A tyrosine on one helix of the target, a DUF4313 domain-containing protein from Eubacteriales, sits in the middle of the binding site. Mostly nonpolar side chains surround it, with glutamates and a glutamine toward the edges. The binder is an antibody Fv. All structures and outcomes described here are computed predictions, and none comes from an experiment.

Target sequence: MNQEEVVLCGSSAYTKKYYLNPDFQKIPQGIQDELKLMCVLYTEDVGGTLTLKFDEDGDLVFETAADEGDLLYDEIGSVLKMKQLQNTKQELLESLEMYYKVMHQLDA

Starting design: VH: EVQLVQSGAEVKKPGSSVKVSCKASSYTFTVFTMHWVRQAPGQGLEWIGEIIIEEDEINYNQKFKDRATLTVDKSTSTAYMELSSLRSEDTAVYYCARSFLAGEIWLGIDIWGQGTLVTVSS VL: DIQMTQSPSSVSASVGDRVTITCKASQGIDIALAWYQQKPGKSPKLLIYAENNLRSGVPSRFSDSGSGTDFTLTISSLQPEDFATYFCQQGRSYPYTFGGGTKVEIK

Here is the predicted structure of the unmutated complex.
Amino acid sequence: MNQEEVVLCGSSAYTKKYYLNPDFQKIPQGIQDELKLMCVLYTEDVGGTLTLKFDEDGDLVFETAADEGDLLYDEIGSVLKMKQLQNTKQELLESLEMYYKVMHQLDA
Amino acid sequence: EVQLVQSGAEVKKPGSSVKVSCKASSYTFTVFTMHWVRQAPGQGLEWIGEIIIEEDEINYNQKFKDRATLTVDKSTSTAYMELSSLRSEDTAVYYCARSFLAGEIWLGIDIWGQGTLVTVSS
Amino acid sequence: DIQMTQSPSSVSASVGDRVTITCKASQGIDIALAWYQQKPGKSPKLLIYAENNLRSGVPSRFSDSGSGTDFTLTISSLQPEDFATYFCQQGRSYPYTFGGGTKVEIK
Repeated sequence: MNQEEVVLCGSSAYTKKYYLNPDFQKIPQGIQDELKLMCVLYTEDVGGTLTLKFDEDGDLVFETAADEGDLLYDEIGSVLKMKQLQNTKQELLESLEMYYKVMHQLDA
Repeated sequence: EVQLVQSGAEVKKPGSSVKVSCKASSYTFTVFTMHWVRQAPGQGLEWIGEIIIEEDEINYNQKFKDRATLTVDKSTSTAYMELSSLRSEDTAVYYCARSFLAGEIWLGIDIWGQGTLVTVSS
Repeated sequence: DIQMTQSPSSVSASVGDRVTITCKASQGIDIALAWYQQKPGKSPKLLIYAENNLRSGVPSRFSDSGSGTDFTLTISSLQPEDFATYFCQQGRSYPYTFGGGTKVEIK
């Protein structure tokens, strides 16, 4: 059920690229930089891809993935590092959820 | 845990100035807006102004523009509010408080300091 | 300046009562409205932002309805911890003015 999900940002260790959804370009630049640093450092540390997206309820979720042939991907370490990241950035992530819920109301 | 910790209570004479500090912890200080709000004893809340720290932009309530000065020290994650030419009606609890501001979307003020009582008396 | 007129200034109520508090803006503020709860000796706490969004951890008995200029905070079944003063605030234009407050007291 991905019809109502909205991607915020993402990073790939495979392409070495970062993406920010342009609908979020009006958030403060320091927040955009923090999102980029958070995502890029995560995928540099654990490999694979990381995507942050808003689900149907407006909650921000982390989606990680690895290519099937990626023998260097540490599945246990990726989950532990993801949970650590969620804890240390909790206030930022909650603020972004608040922003998204209002933005979504205005765009409807 | 996100906190805003303010300096202690102050007793001031009319005509003097007061400077209240507000130390932020456990979040990235520069990417949020800092507000100052006061509350006279038994009274409602009055917005003094804000500083949008990343943009170095300060917006004052015109009532306070000539007497209030909002500053920050990014290296210590500390905000300051100075109020000059104090009068007895400036007796109030002064709060610092933060908000997330993005574009034209206003989300209210989500984290408040504990407040600083400033008493102005002869 | 946008004036925020809050009523009533106080209400006496019992646990379990439905309580309504109104806030009227002197001009349209769209959805730029927040509600705060303040207990004696404490800082305000954000309850509702952008008209009808509950802050995380706020009980669902709190709600807001309205838009534009007329807003109503409702507590559907008053609990002992809800005895406090409530303020609205507009964020449409500077200065970000507050309503005068509504003290909810035990009957």

Residues are numbered sequentially along each chain, not by an antibody scheme. In the starting model, the central tyrosine, target Tyr99, lies against heavy-chain Phe100, Ala102, Ile105 and Leu107, all in CDR-H3.

## Mutant 1: heavy-chain V31F

Heavy-chain V31F, in CDR-H1, raises predicted affinity. Valine rests against target Gly30 and Ile31, while phenylalanine keeps both and extends to Glu34 and Leu92. The ring probably covers surface that the shorter side chain cannot reach. Nearby, heavy-chain Tyr27 now meets target Glu91 and heavy-chain Phe100 meets target Leu92, although heavy-chain Thr28 loses its hydrogen bond to target Glu34. This mutant becomes the running best.

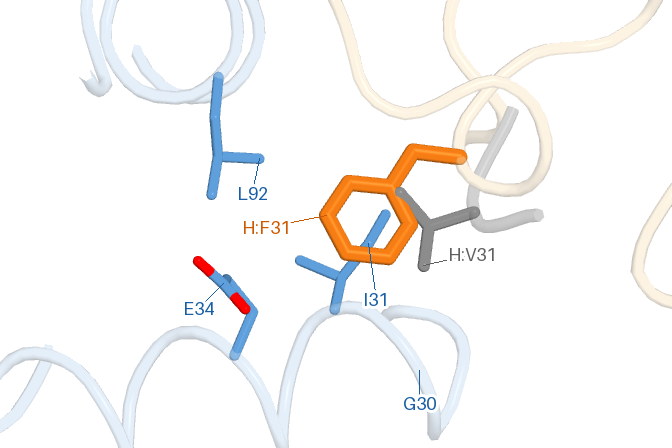
Heavy-chain V31F, with the old side chain in gray, the new one in orange, and target Gly30, Ile31, Glu34 and Leu92 in blue. Here and below, any dashes link polar atoms that lie close in one sampled model; some don't hold up in repeat predictions, and the text doesn't count them.

## Mutant 2: light-chain N53S

With light-chain N53S, in CDR-L2, predicted affinity falls. Asparagine hydrogen-bonds to target Gln105, whereas serine only grazes it. Serine is also polar, but seems too short to make the same bond. Asparagine stays.

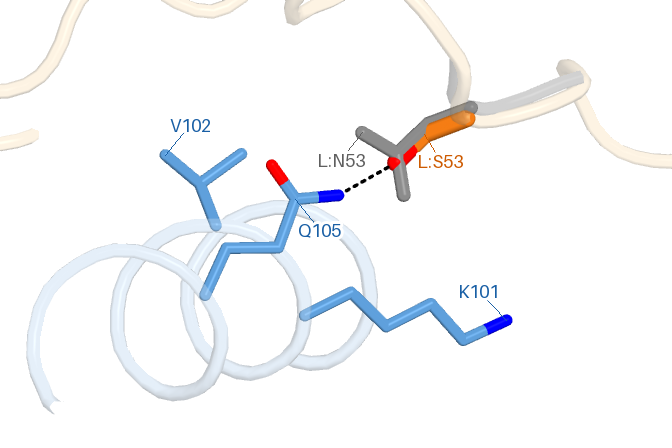
Light-chain N53S beside target Lys101, Val102 and Gln105.

## Mutant 3: heavy-chain F100W

Heavy-chain F100W, in CDR-H3, is strongly disfavored by the calculation. Phenylalanine nestles among target Ile31, Leu92, Ser95, Leu96 and Tyr99, and tryptophan keeps all of these except Leu92. The larger indole probably fits this mostly nonpolar pocket poorly, and the running best is unchanged.

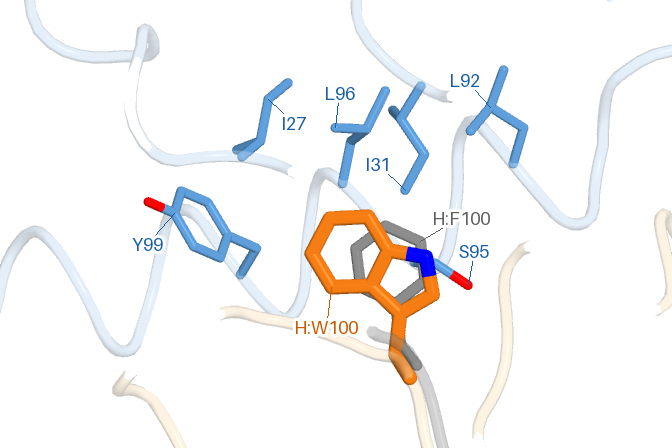
Heavy-chain F100W among target Ile27, Ile31, Leu92, Ser95, Leu96 and Tyr99.

## Mutant 4: heavy-chain A102L, light-chain I31R

Combining heavy-chain A102L with light-chain I31R gives a mutant that ranks lower than the running best. In CDR-H3, leucine touches target Tyr99 just as alanine does. In CDR-L1, isoleucine lies against target Gln105 and Leu106, which arginine hardly engages. Trading that nonpolar contact for a flexible, charged side chain is a plausible cost, but the two mutations are not tested apart. Neither is kept.

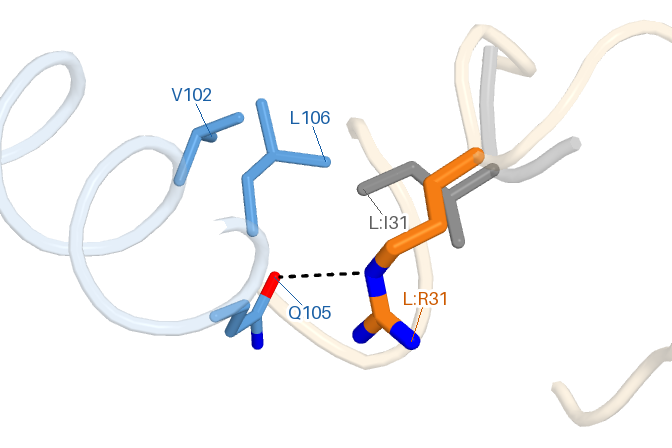
Light-chain I31R near target Val102, Gln105 and Leu106.

## Mutant 5: heavy-chain A102E, light-chain Y49D

Heavy-chain A102E together with light-chain Y49D makes predicted affinity fall sharply. In the running best, heavy-chain Ala102 touches target Tyr99, and light-chain Tyr49, a framework residue, covers target Met98 and Val102. The mutant cannot be placed reliably on the target, so its contacts are unknown. Carboxylates are costly to bury against nonpolar surface, which could count against either mutation. Both are dropped.

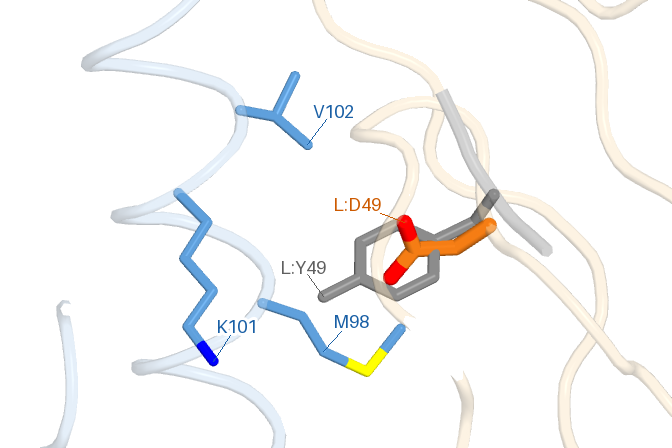
Light-chain Y49D, overlaid on the earlier design's pose, with target Met98, Lys101 and Val102.

## Mutant 6: heavy-chain F31I and L107F

The mutant carrying heavy-chain F31I and L107F is expected to be a much weaker binder. Before the change, heavy-chain Phe31 spans target Gly30, Ile31, Glu34 and Leu92, and heavy-chain Leu107 sits against target Met98, Tyr99 and Val102. The new complex is too uncertain to interpret. Isoleucine may lack the ring's reach, phenylalanine may crowd the leucine's space, or both. The running best stands.

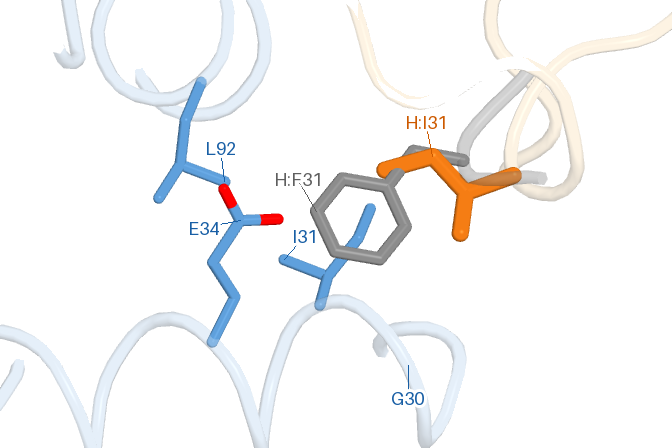
Heavy-chain F31I with target Gly30, Ile31, Glu34 and Leu92.

## Mutant 7: heavy-chain F32Y

With heavy-chain F32Y, in CDR-H1, predicted affinity increases. Phenylalanine only brushes target Ser95. Tyrosine settles against that serine and hydrogen-bonds both to it and to the backbone of target Glu91. The added hydroxyl appears to suit this polar spot beside the nonpolar pocket. The mutation joins heavy-chain V31F in the running best.

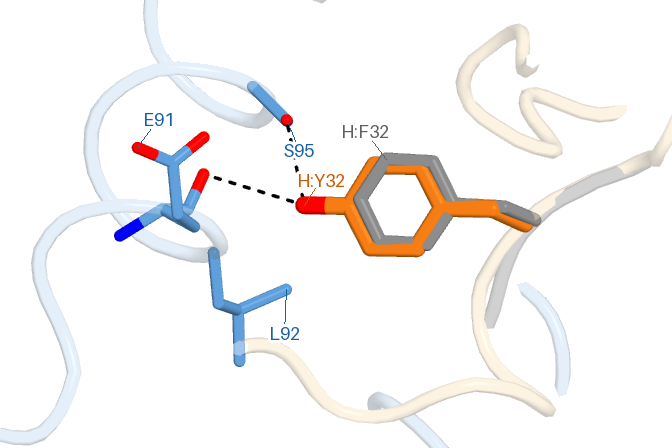
Heavy-chain F32Y next to target Glu91, Leu92 and Ser95.

## Mutant 8: light-chain I31L

Light-chain I31L leaves predicted affinity about level. Isoleucine here contacts target Leu106, and leucine contacts both Leu106 and Gln105. A backbone hydrogen bond also appears between light-chain Glu51 and target Gln105. These additions bring no clear benefit, and the two similar side chains seem to serve equally well. Isoleucine is retained.

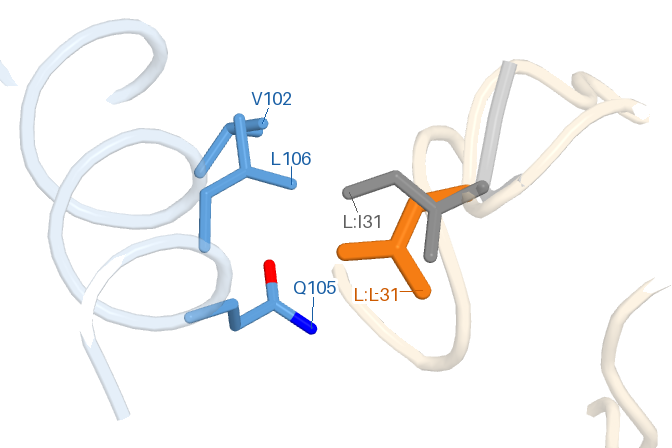
Light-chain I31L beside target Val102, Gln105 and Leu106.

## Mutant 9: heavy-chain S26T

Heavy-chain S26T, in CDR-H1, ranks about the same as the running best. Serine and threonine each make only glancing contact with target Glu91, so the extra methyl group probably has little to act on. Serine stays.

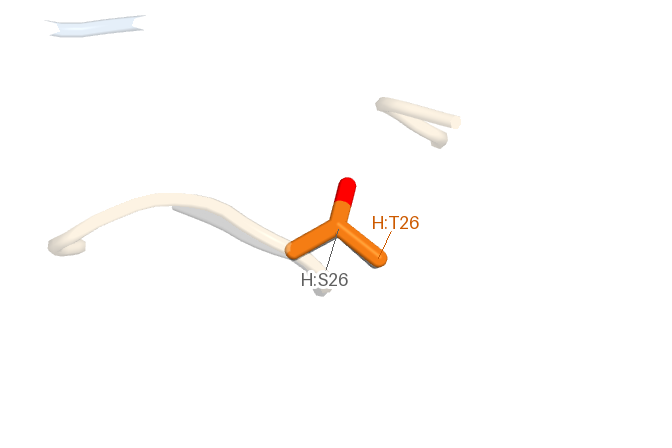
Heavy-chain S26T, with no target residue close enough to be drawn.

## Mutant 10: light-chain E51T and N52K

Light-chain E51T and N52K, made together in CDR-L2, are favored by the calculation. Neither original residue has a consistent contact with the target. Afterward, light-chain Thr51 has a backbone hydrogen bond with target Gln105, which light-chain Lys52 just brushes.

A similar bond brings no gain in mutant 8, so it may not be the whole explanation. The pair also makes the loop more positive and could alter its shape. Neither mutation can be credited alone, and both enter the running best.

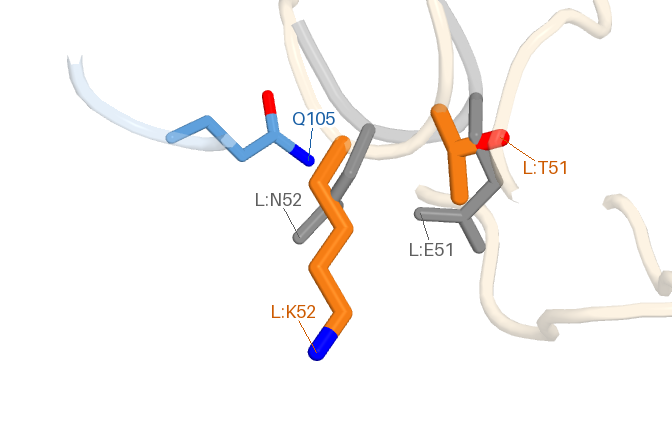
Light-chain E51T and N52K with target Gln105.

## Mutant 11: light-chain A50E

With light-chain A50E, also in CDR-L2, predicted affinity decreases steeply. Alanine rests on target Val102. Glutamate keeps that contact and adds a backbone hydrogen bond with target Gln105, so the contacts alone do not explain the loss. A likely cause is the burial of a larger, charged group against the valine. Alanine remains.

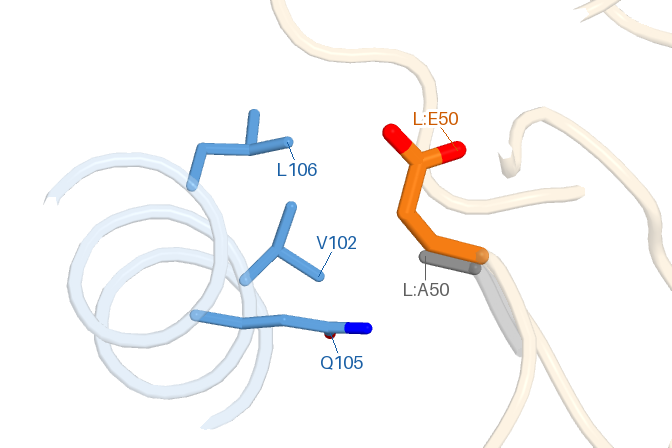
Light-chain A50E near target Val102, Gln105 and Leu106.

## Mutant 12: heavy-chain Y27K

Heavy-chain Y27K, in CDR-H1, ranks lower. Tyrosine leans on target Glu91, while lysine finds no lasting partner despite its complementary charge.

The surrounding contacts shift as well. Heavy-chain Ser26 and Thr28 gain hydrogen bonds to target Glu91, and heavy-chain Tyr32 rests against that glutamate but loses the bond to its backbone. Heavy-chain Phe31 and Phe100 both part from target Leu92. The Tyr27 ring may therefore help position its neighbors, and it is kept.

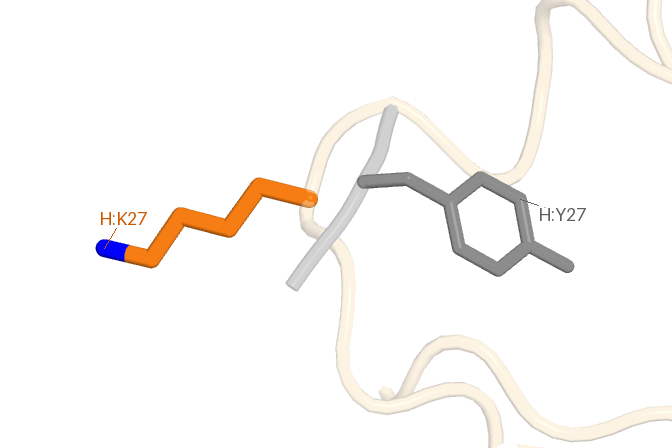
Heavy-chain Y27K, with the old binder overlaid on the new pose and no target residue near enough to be drawn.

## Mutant 13: heavy-chain L101H and A102F

Heavy-chain L101H plus A102F, in CDR-H3, leaves predicted affinity essentially unchanged. Leucine only skims target Pro28, and histidine has no stable contact. Phenylalanine trades alanine's contact with target Tyr99 for Pro28 and Ile31. Elsewhere, heavy-chain Glu54 gains target Pro28 while heavy-chain Ile105 loses target Leu106. The gains and losses may cancel, and neither mutation is carried forward.

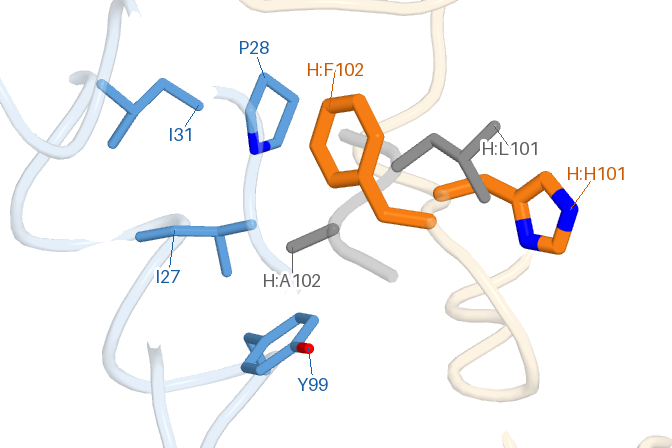
Heavy-chain L101H and A102F with target Ile27, Pro28, Ile31 and Tyr99.

## Mutant 14: heavy-chain F100W

Heavy-chain F100W, now made in a design carrying heavy-chain F32Y and light-chain E51T and N52K, lowers predicted affinity, though less severely than before. This time tryptophan retains all of phenylalanine's partners: target Ile31, Leu92, Ser95, Leu96 and Tyr99. Losing Leu92 therefore cannot explain both results, and a poorer match in size or shape is the more consistent inference. Phenylalanine stays.

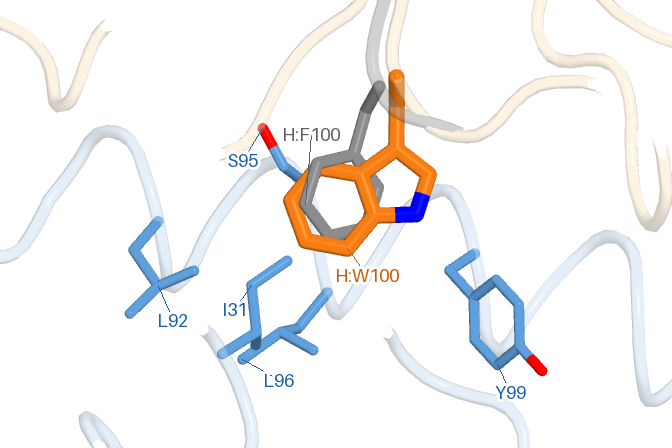
Heavy-chain F100W among target Ile31, Leu92, Ser95, Leu96 and Tyr99.

## Mutant 15: heavy-chain F31M

Heavy-chain F31M is expected to give a weaker binder. Methionine still reaches target Ile31, Glu34 and Leu92 but gives up Gly30, and heavy-chain Ile105 loses target Leu106. A flat ring probably covers the helix surface at the glycine better than a narrow, flexible chain does. The mutation is not kept.

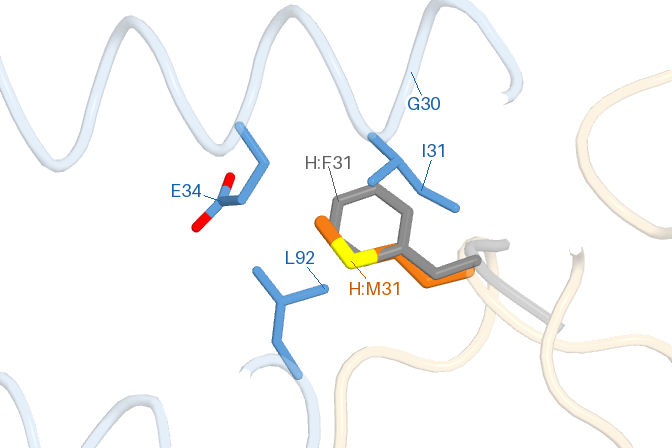
Heavy-chain F31M beside target Gly30, Ile31, Glu34 and Leu92.

## Final design

The best design overall is mutant 10, which carries heavy-chain V31F and F32Y with light-chain E51T and N52K. It ranks far higher than the starting design, and its interface is predicted with confidence.

Final sequence: VH: EVQLVQSGAEVKKPGSSVKVSCKASSYTFTFYTMHWVRQAPGQGLEWIGEIIIEEDEINYNQKFKDRATLTVDKSTSTAYMELSSLRSEDTAVYYCARSFLAGEIWLGIDIWGQGTLVTVSS VL: DIQMTQSPSSVSASVGDRVTITCKASQGIDIALAWYQQKPGKSPKLLIYATKNLRSGVPSRFSDSGSGTDFTLTISSLQPEDFATYFCQQGRSYPYTFGGGTKVEIK

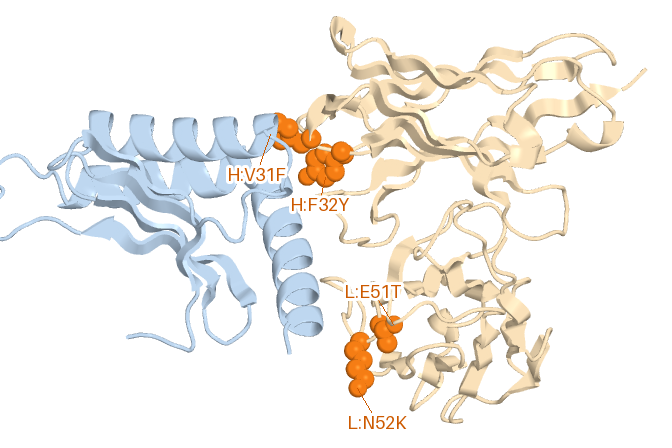
The whole final complex, with the target in pale blue, the binder in pale orange, and the side chains that differ from the start as orange spheres.

## What the predictions favor

At the center of the site, the predictions favor nonpolar side chains of closely matched size. Phenylalanine is preferred to tryptophan at heavy-chain 100, between target Ile31, Leu96 and Tyr99. It is also preferred to valine or methionine at heavy-chain 31, where it spans target Gly30 and Leu92. Heavy-chain Ile105 and Leu107 and light-chain Tyr49 cover the surface around target Val102, although none is tested alone. Small light-chain Ala50 suits the same patch, and either isoleucine or leucine serves at light-chain 31.

Toward the edges, the calculation favors polar groups that reach their partners: heavy-chain Tyr32 for target Ser95 and the Glu91 backbone, and light-chain Asn53 for target Gln105. It also prefers light-chain Thr51 and Lys52 as a pair, and tyrosine over lysine at heavy-chain 27.

The predictions argue against enlarging the ring at heavy-chain 100, shortening light-chain 53, and placing charge against the nonpolar patch around target Val102, most clearly at light-chain 50.